The target is a CBS domain-containing protein. The site in question is one face of a helix, together with neighbouring strands and loops, and the binder is a nanobody (VHH).

Target sequence: MRVADLMITPPIAVPPHATVRQAARRMDREAVGCVLVAEGDTLHGILTDRDLVVRALAPSATPESPVSEFMSAPAVTVDVADDLEAAYQVFRRTGVRRLPVLDGHRLVGLLAVDDLFLDVLQRLSDLLGPLSFSVLREGSAGPGPAAHRPIPSGARHDTPVEHRR

Starting nanobody: QVQLVESGGGVVQPGRSLRLSCAASGFTSNGAGMGWYRQAPGKQRELVAYISYTGRVKRYADSVKGRFTISRDNSKNTMYLQMNSLKPEDTAVYYCAREDDDDPDAYYWGQGTQVTVSS

Backbone model:
């Protein structure tokens, strides 16, 4: 299995001149904790929600500040043709949680460690069967599978907040 | 010029299915979320379903969960709504909506397509 099989495509990106506000709104709309900073297919950097809190909000940058002031650059990347083993080693070596995916110099996607981890769990579960499900869940110390809670609806644009939420 | 064109509406019996399509054209990017809204006579327009650009975020009104499925094909700039197990309460004009490229709180709207579920 290769990086191309699990990467998010197309990548969620903003241009370097996009504002902090625009980047935060994109993260909310896509329910992601990061966006890539790119100009067309050319990767410039990566920006996380933690970066926005620590690098922009904490020092009181305005929401209109460009994301290029706060992004991490250069980003650690992987190639679209790499196998997932190679990507795993990059995650382990660097500690990053997300890797922009390149095809040559062209940005083509994003690989998240969470997606790689879930793929590994699924493969292990398929190999070991129902008994391994019980062992893995007990090892995580979490409750059994809960009903998936959908992304909270923010679609109350036409109704005022009066109460909760 | 930007344009959203809905199709696939019609008159159907309860329990049947319809598939709505919304073709988007003239936008400078295809990175925006899209959704379906509906308005029944005498009612306010309400969100039916939403899908983010990547498709990883989907939201549904409680009244349609389990019956309707939103999807999109970004290579065709087209969004779909598969409506199964239709009820008379689903009778409405269905509107396609697309987020603005720069302001995700601003929306573009189609002209709507009528869906009528008659007993």
């Amino acid at each position: 299995m290769r990086v191309a099989d699990l990467m998010i495509t197309p990548p969620i990106a903003v241009p370097p001149h996009a504002t902090v506000r625009q980047a935060a709104r994109r993260m909310d709309r896509e329910a992601v904790g990061c966006v890539l900073v790119a100009e067309g297919d050319t990767l410039h950097g990566i920006l996380t929600d933690r970066d926005l809190v620590v690098r922009a909000l904490a020092p009181s940058a305005t929401p209109e500040s460009p994301v290029s002031e706060f992004m991490s650059a250069p980003a650690v990347t992987v190639d679209v043709a790499d196998d997932l083993e190679a990507a795993y080693q990059v995650f382990r070596r660097t500690g990053v949680r997300r890797l922009p995916v390149l095809d040559g110099h062209r940005l083509v996607g994003l690989l998240a460690v969470d997606d790689l981890f879930l793929d590994v769990l699924q493969r292990l579960s398929d190999l070991l069967g129902p008994l391994s499900f019980s062992v893995l869940r007990e090892g995580s110390a979490g409750p059994g599978p809960a009903a998936h809670r959908p992304i909270p609806s923010g679609a109350r644009h036409d109704t005022p907040v009066e109460h909760r939420r | 010029q930007v344009q959203l064109v809905e199709s696939g509406g019609g008159v159907v019996q309860p329990g049947r299915s319809l598939r709505l399509s919304c073709a988007a054209s003239g936008f400078t990017s295809n990175g925006a979320g899209m959704g379906w809204y509906r308005q029944a006579p005498g009612k306010q327009r309400e969100l039916v379903a939403y899908i983010s650009y990547t498709g990883r975020v989907k939201r549904y009104a409680d009244s349609v969960k389990g019956r309707f499925t939103i999807s999109r094909d970004n290579s065709k700039n087209t969004m779909y709504l598969q409506m199964n197990s239709l009820k008379p309460e689903d009778t409405a004009v269905y509107y396609c909506a697309r987020e603005d490229d720069d302001d995700p709180d601003a929306y573009y709207w189609g002209q709507g397509t009528q869906v009528t579920v008659s007993s």

Residues are numbered sequentially along each chain, not by an antibody scheme. The target's helix presents Q22, R25, R26, D28, R29 and E30, and beside it lie the nonpolar P10, I12, P15, A18 and V32. All structures and binding effects here come from computation, not from experiment.

Each mutant is made from the running best and compared with it. At first that is the starting nanobody, which has no reliable pose on the target.

## Mutant 1: P104A

P104A, in CDR3, leaves predicted binding essentially unchanged. Alanine lifts proline's constraint on the backbone and rests against target R25, where the proline had no dependable placement. That contact brings no clear advantage, so the starting design stays the running best.

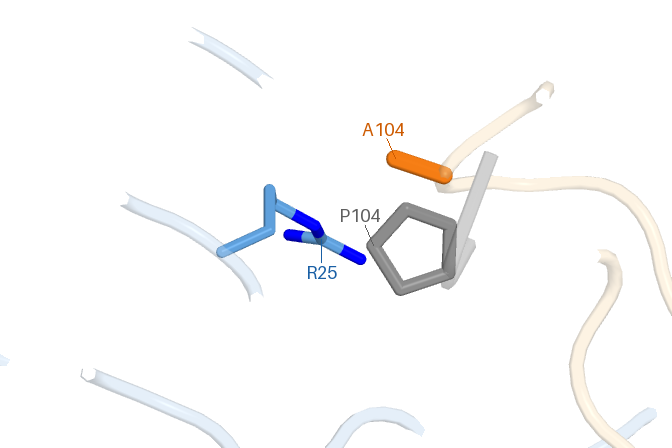
P104A beside target R25, with the old binder laid onto the new pose, the old side chain gray, the new one orange and target residues blue. In every panel, a dashed line is a polar contact in that particular model; the description keeps to bonds found in a majority of the models.

## Mutant 2: R56P

With R56P in CDR2, predicted affinity falls. Proline removes a positive charge and restricts the backbone, either of which might be costly, but neither design is placed firmly enough to tell.

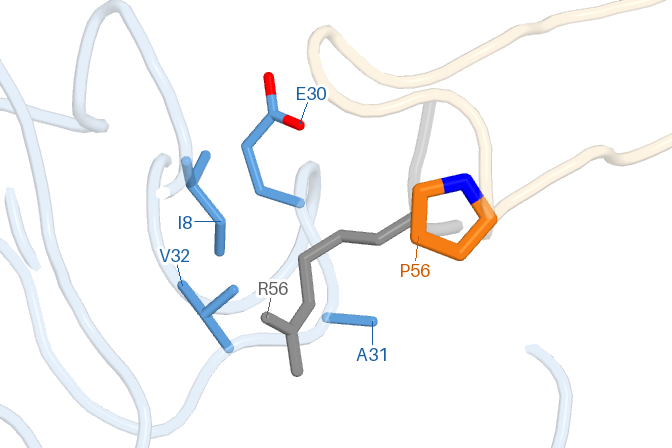
R56P with target I8, E30, A31 and V32.

## Mutant 3: Y50D and S52R

The CDR2 pair Y50D and S52R comes out behind in the prediction. An aromatic ring becomes a short acid, and a small hydroxyl side chain becomes a long cation. The pose remains uncertain, and the loss cannot be assigned to either mutation.

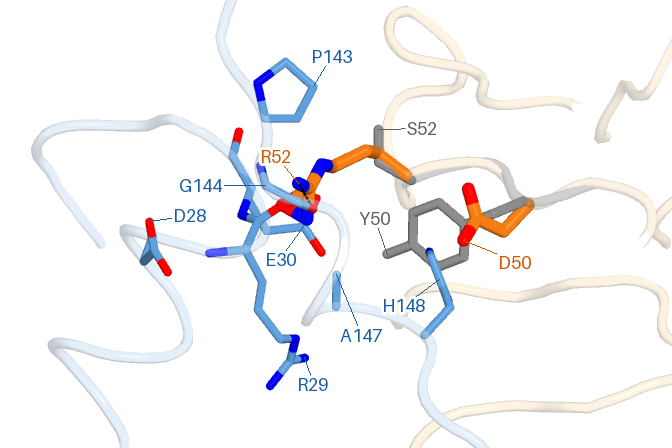
Y50D and S52R near target D28, R29 and E30, with the old binder laid onto the new pose.

## Mutant 4: Y53K

Predicted binding is reduced by Y53K, also in CDR2. Flexible, charged lysine may be a poor substitute for tyrosine's broad packing surface, though there are no trustworthy contacts to confirm this.

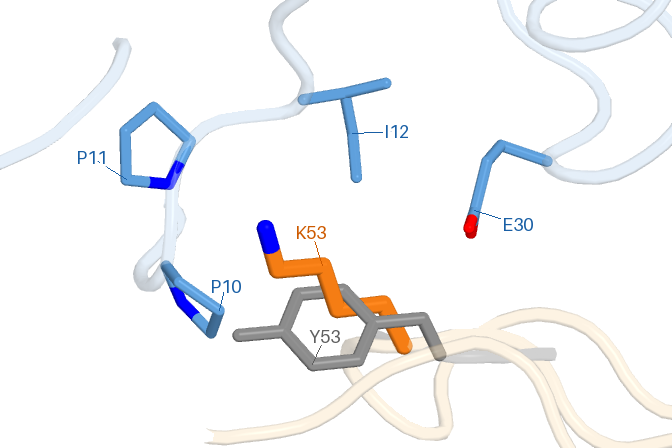
Y53K with target P10, P11, I12 and E30.

## Mutant 5: R59Q

R59Q, in CDR2, comes out about level in the prediction and is not kept. Neither version has a settled pose. Glutamine is polar but neutral, which suggests that the starting design does not depend on a charge here.

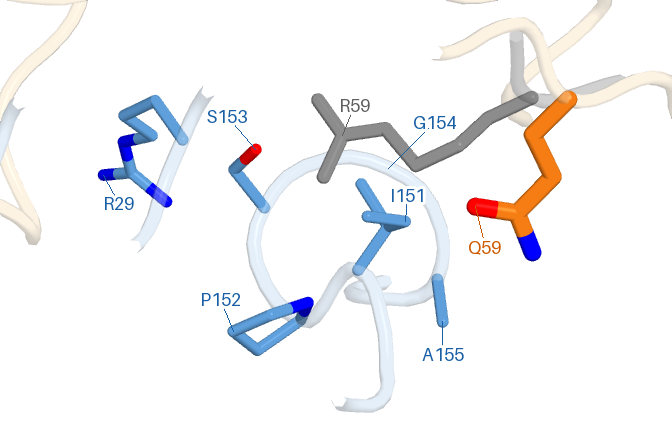
R59Q with target R29 and the stretch from I151 to A155.

## Mutant 6: V57F

Predicted affinity decreases with V57F in CDR2. Both side chains are hydrophobic, so phenylalanine's bulk or shape may be the difficulty, but the placement is too uncertain to identify a clash.

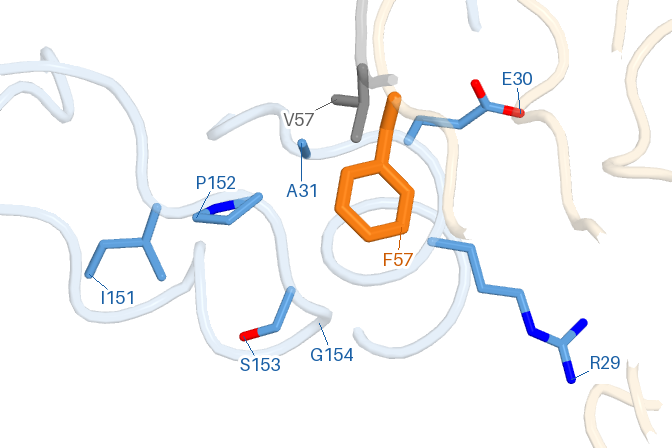
V57F with target R29, E30, A31 and I151 to G154.

## Mutant 7: R59G

R59G comes out behind in the prediction, again without a dependable pose. Since glutamine is tolerated at this CDR2 position, lost charge alone is an unlikely cause. Removing the whole side chain, or loosening the backbone, is more plausible.

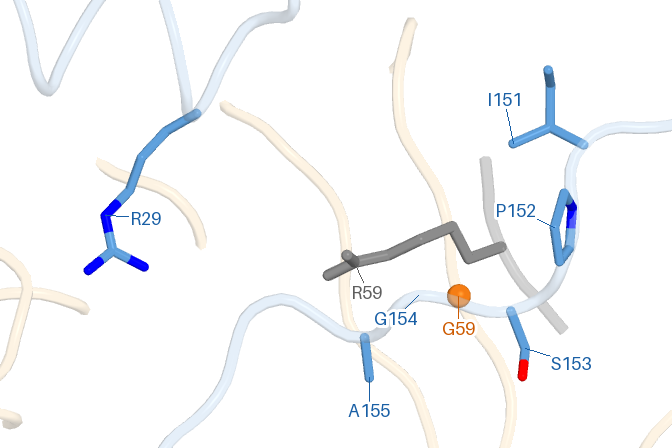
R59G with target R29 and I151 to A155.

## Mutant 8: D103Y

In CDR3, D103Y leaves predicted binding about the same. Trading an acid for an aromatic ring does not settle the nanobody on the target, and the mutation is not carried forward.

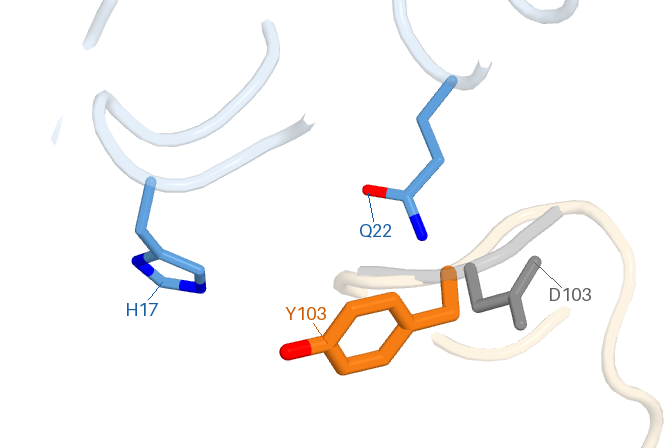
D103Y near target H17 and Q22, with the old binder laid onto the new pose.

## Mutant 9: R56Y

With R56Y in CDR2, predicted binding is reduced, and no reliable contacts explain why. Proline and tyrosine are very different replacements, so their shared result hints that arginine itself is useful here.

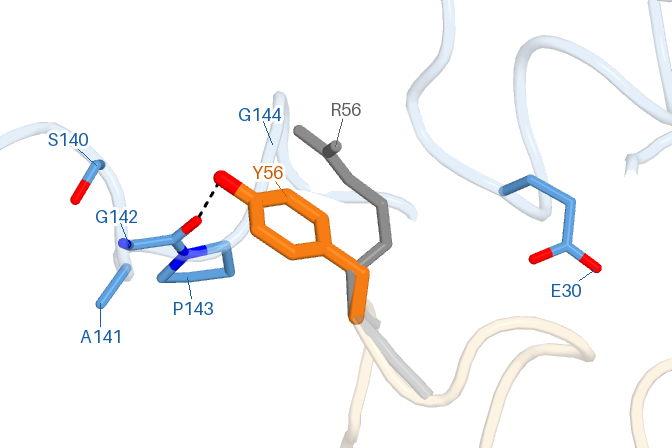
R56Y near target E30 and S140 to G144, with the old binder laid onto the new pose.

## Mutant 10: P104A and D105Y

Predicted affinity rises when P104A is combined with D105Y, and this mutant becomes the running best. CDR3, previously without a clear placement, now lies against the helix. Binder A104 packs against target R25 and R29, and its backbone hydrogen-bonds to the latter. Binder Y105 contacts target R25 and D28, with a hydrogen bond to D28.

Tyrosine plausibly suits this spot because its ring can lie along an arginine, and it can donate a hydrogen bond to an acid that aspartate would repel. P104A alone makes little difference, which points to D105Y, although the tyrosine may need the alanine beside it.

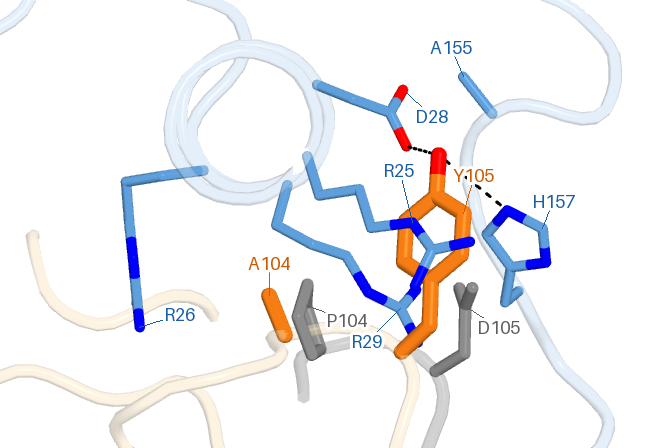
P104A and D105Y with target R25, R26, D28 and R29.

## Mutant 11: D100N and Y107F

D100N and Y107F, both in CDR3, come out far behind in the prediction. In the running best, binder D100 grazes target R26, while binder Y107 hydrogen-bonds to target R29 and leans on P160. The mutant has no reliable pose. These seemingly mild mutations remove a negative charge and a hydroxyl next to arginines, and either loss, or both, could be responsible.

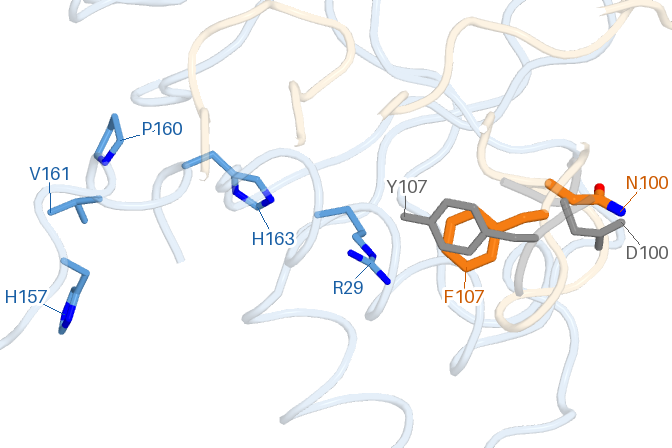
D100N and Y107F with target R29, H157, P160, V161 and H163.

## Mutant 12: Y50V

Predicted affinity falls with Y50V in CDR2. The tyrosine only brushes target R29, yet with valine the pose becomes uncertain. So slight a contact hardly explains the result; the ring may instead support the nanobody's own loops.

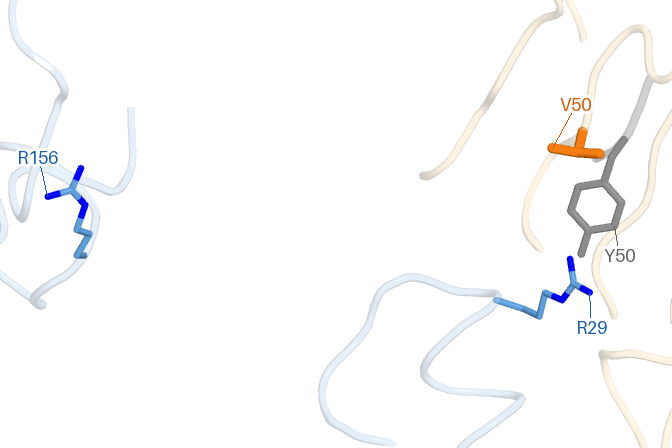
Y50V with target R29 and R156.

## Mutant 13: R59W

R59W sharply reduces predicted binding. In the running best, this CDR2 arginine packs against R156 and D158 near the target's C-terminus and forms a salt bridge with D158. With tryptophan, no clear pose remains. The lost ion pair or the bulky ring may be to blame. The earlier tolerance of glutamine, though in a different background, cautions against blaming charge alone.

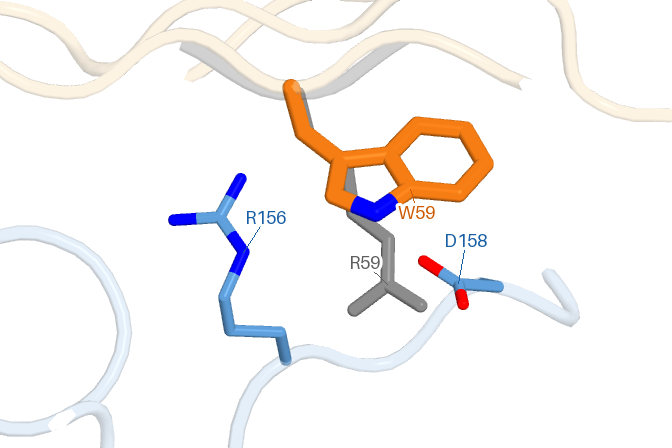
R59W near target R156 and D158, with the mutant laid onto the earlier design's pose.

## Mutant 14: S29R

Predicted binding is improved by S29R in CDR1, which joins P104A and D105Y in the running best. The serine has no consistent contact with the target, whereas the arginine packs against target P15. Reach may therefore matter more than charge, as no salt bridge appears. The gain comes despite the loss of a backbone hydrogen bond from binder D102 to target Q22.

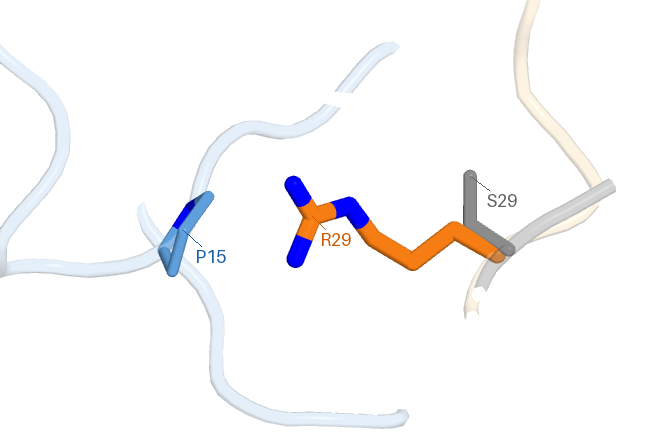
S29R beside target P15, with the old binder laid onto the new pose.

## Mutant 15: A32G

A32G, in CDR1, comes out ahead in the prediction and is carried forward. Alanine and glycine both make only glancing contact with target R26, but the pose shifts. Binder T54 and R56 now pack against target E30, and R56 hydrogen-bonds to its backbone, while binder S52 loses its packing there. Removing a methyl group may let the loops settle differently, so that a CDR1 mutation acts through CDR2.

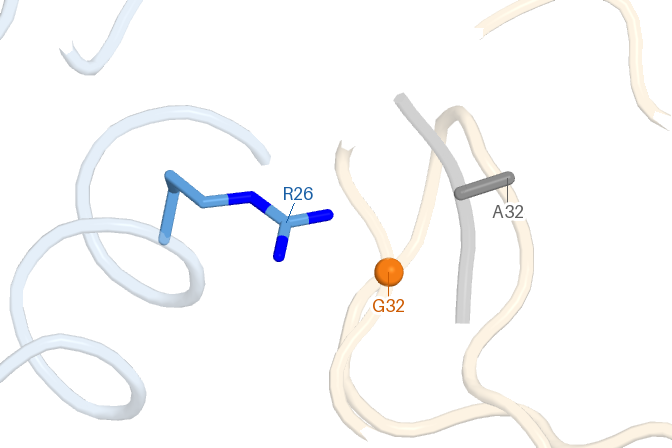
A32G with target R26.

## Mutant 16: D102V

Predicted affinity increases with D102V in CDR3, making this mutant the running best. The aspartate scarcely reaches target Q22, while valine nestles against P15, A18 and Q22. A small hydrophobic side chain probably suits this largely nonpolar patch better than a charge does. The pose shifts again: binder D103 gains packing against target Q22, and binder Y105 loses its packing on target D28 but retains the hydrogen bond.

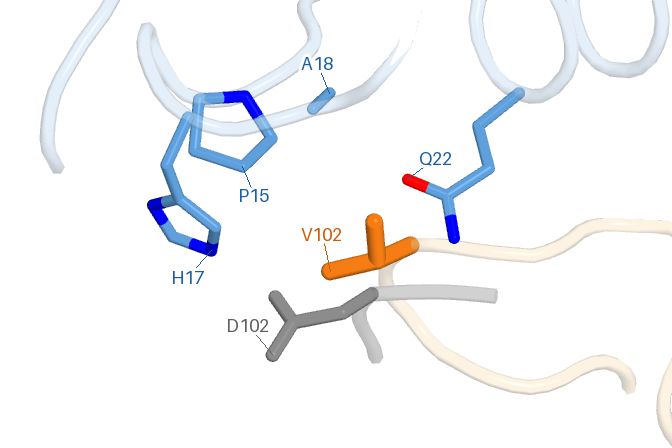
D102V with target P15, H17, A18 and Q22.

## What this target wants from a binder

The best design overall carries S29R, A32G, D102V, P104A and D105Y. It comes out far ahead of the start in the prediction, with moderate confidence in the modelled interface.

Final nanobody: QVQLVESGGGVVQPGRSLRLSCAASGFTRNGGGMGWYRQAPGKQRELVAYISYTGRVKRYADSVKGRFTISRDNSKNTMYLQMNSLKPEDTAVYYCAREDDVDAYAYYWGQGTQVTVSS

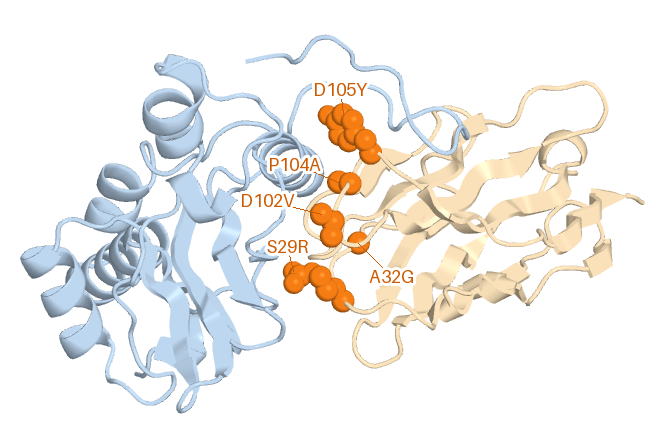
The final complex, with the target pale blue, the binder pale orange and the side chains that differ from the start as orange spheres.

The predictions favor a CDR3 that meets the helix's arginines with both charge and packing. Binder E99 forms salt bridges with target R26 and R29, and binder D103 with target R25, while the backbones of binder G31 and D100 hydrogen-bond to target R26. Acids are not favored throughout the loop, however. Position 102 does better with hydrophobic valine, and positions 104 and 105 with a small alanine and a tyrosine, which cover the arginines and reach target D28.

In CDR2, the modelled interface relies on small hydroxyl side chains, S52 and T54, to hydrogen-bond to target E30. Around them, binder Y53 packs against target P10, R56 against target V32, and V57 against target E30. In CDR1, the predictions favor glycine at 32 and arginine at 29, although neither is among the main final contacts.

The predictions argue against proline or tyrosine at binder position 56, lysine at 53, phenylalanine at 57, valine at 50, and glycine or tryptophan at 59. They also disfavor Y50D with S52R and, strongly, D100N with Y107F. Overall, they favor acids that can pair with the target's arginines, hydrogen-bond donors facing its acids, and compact hydrophobic packing beside its helix.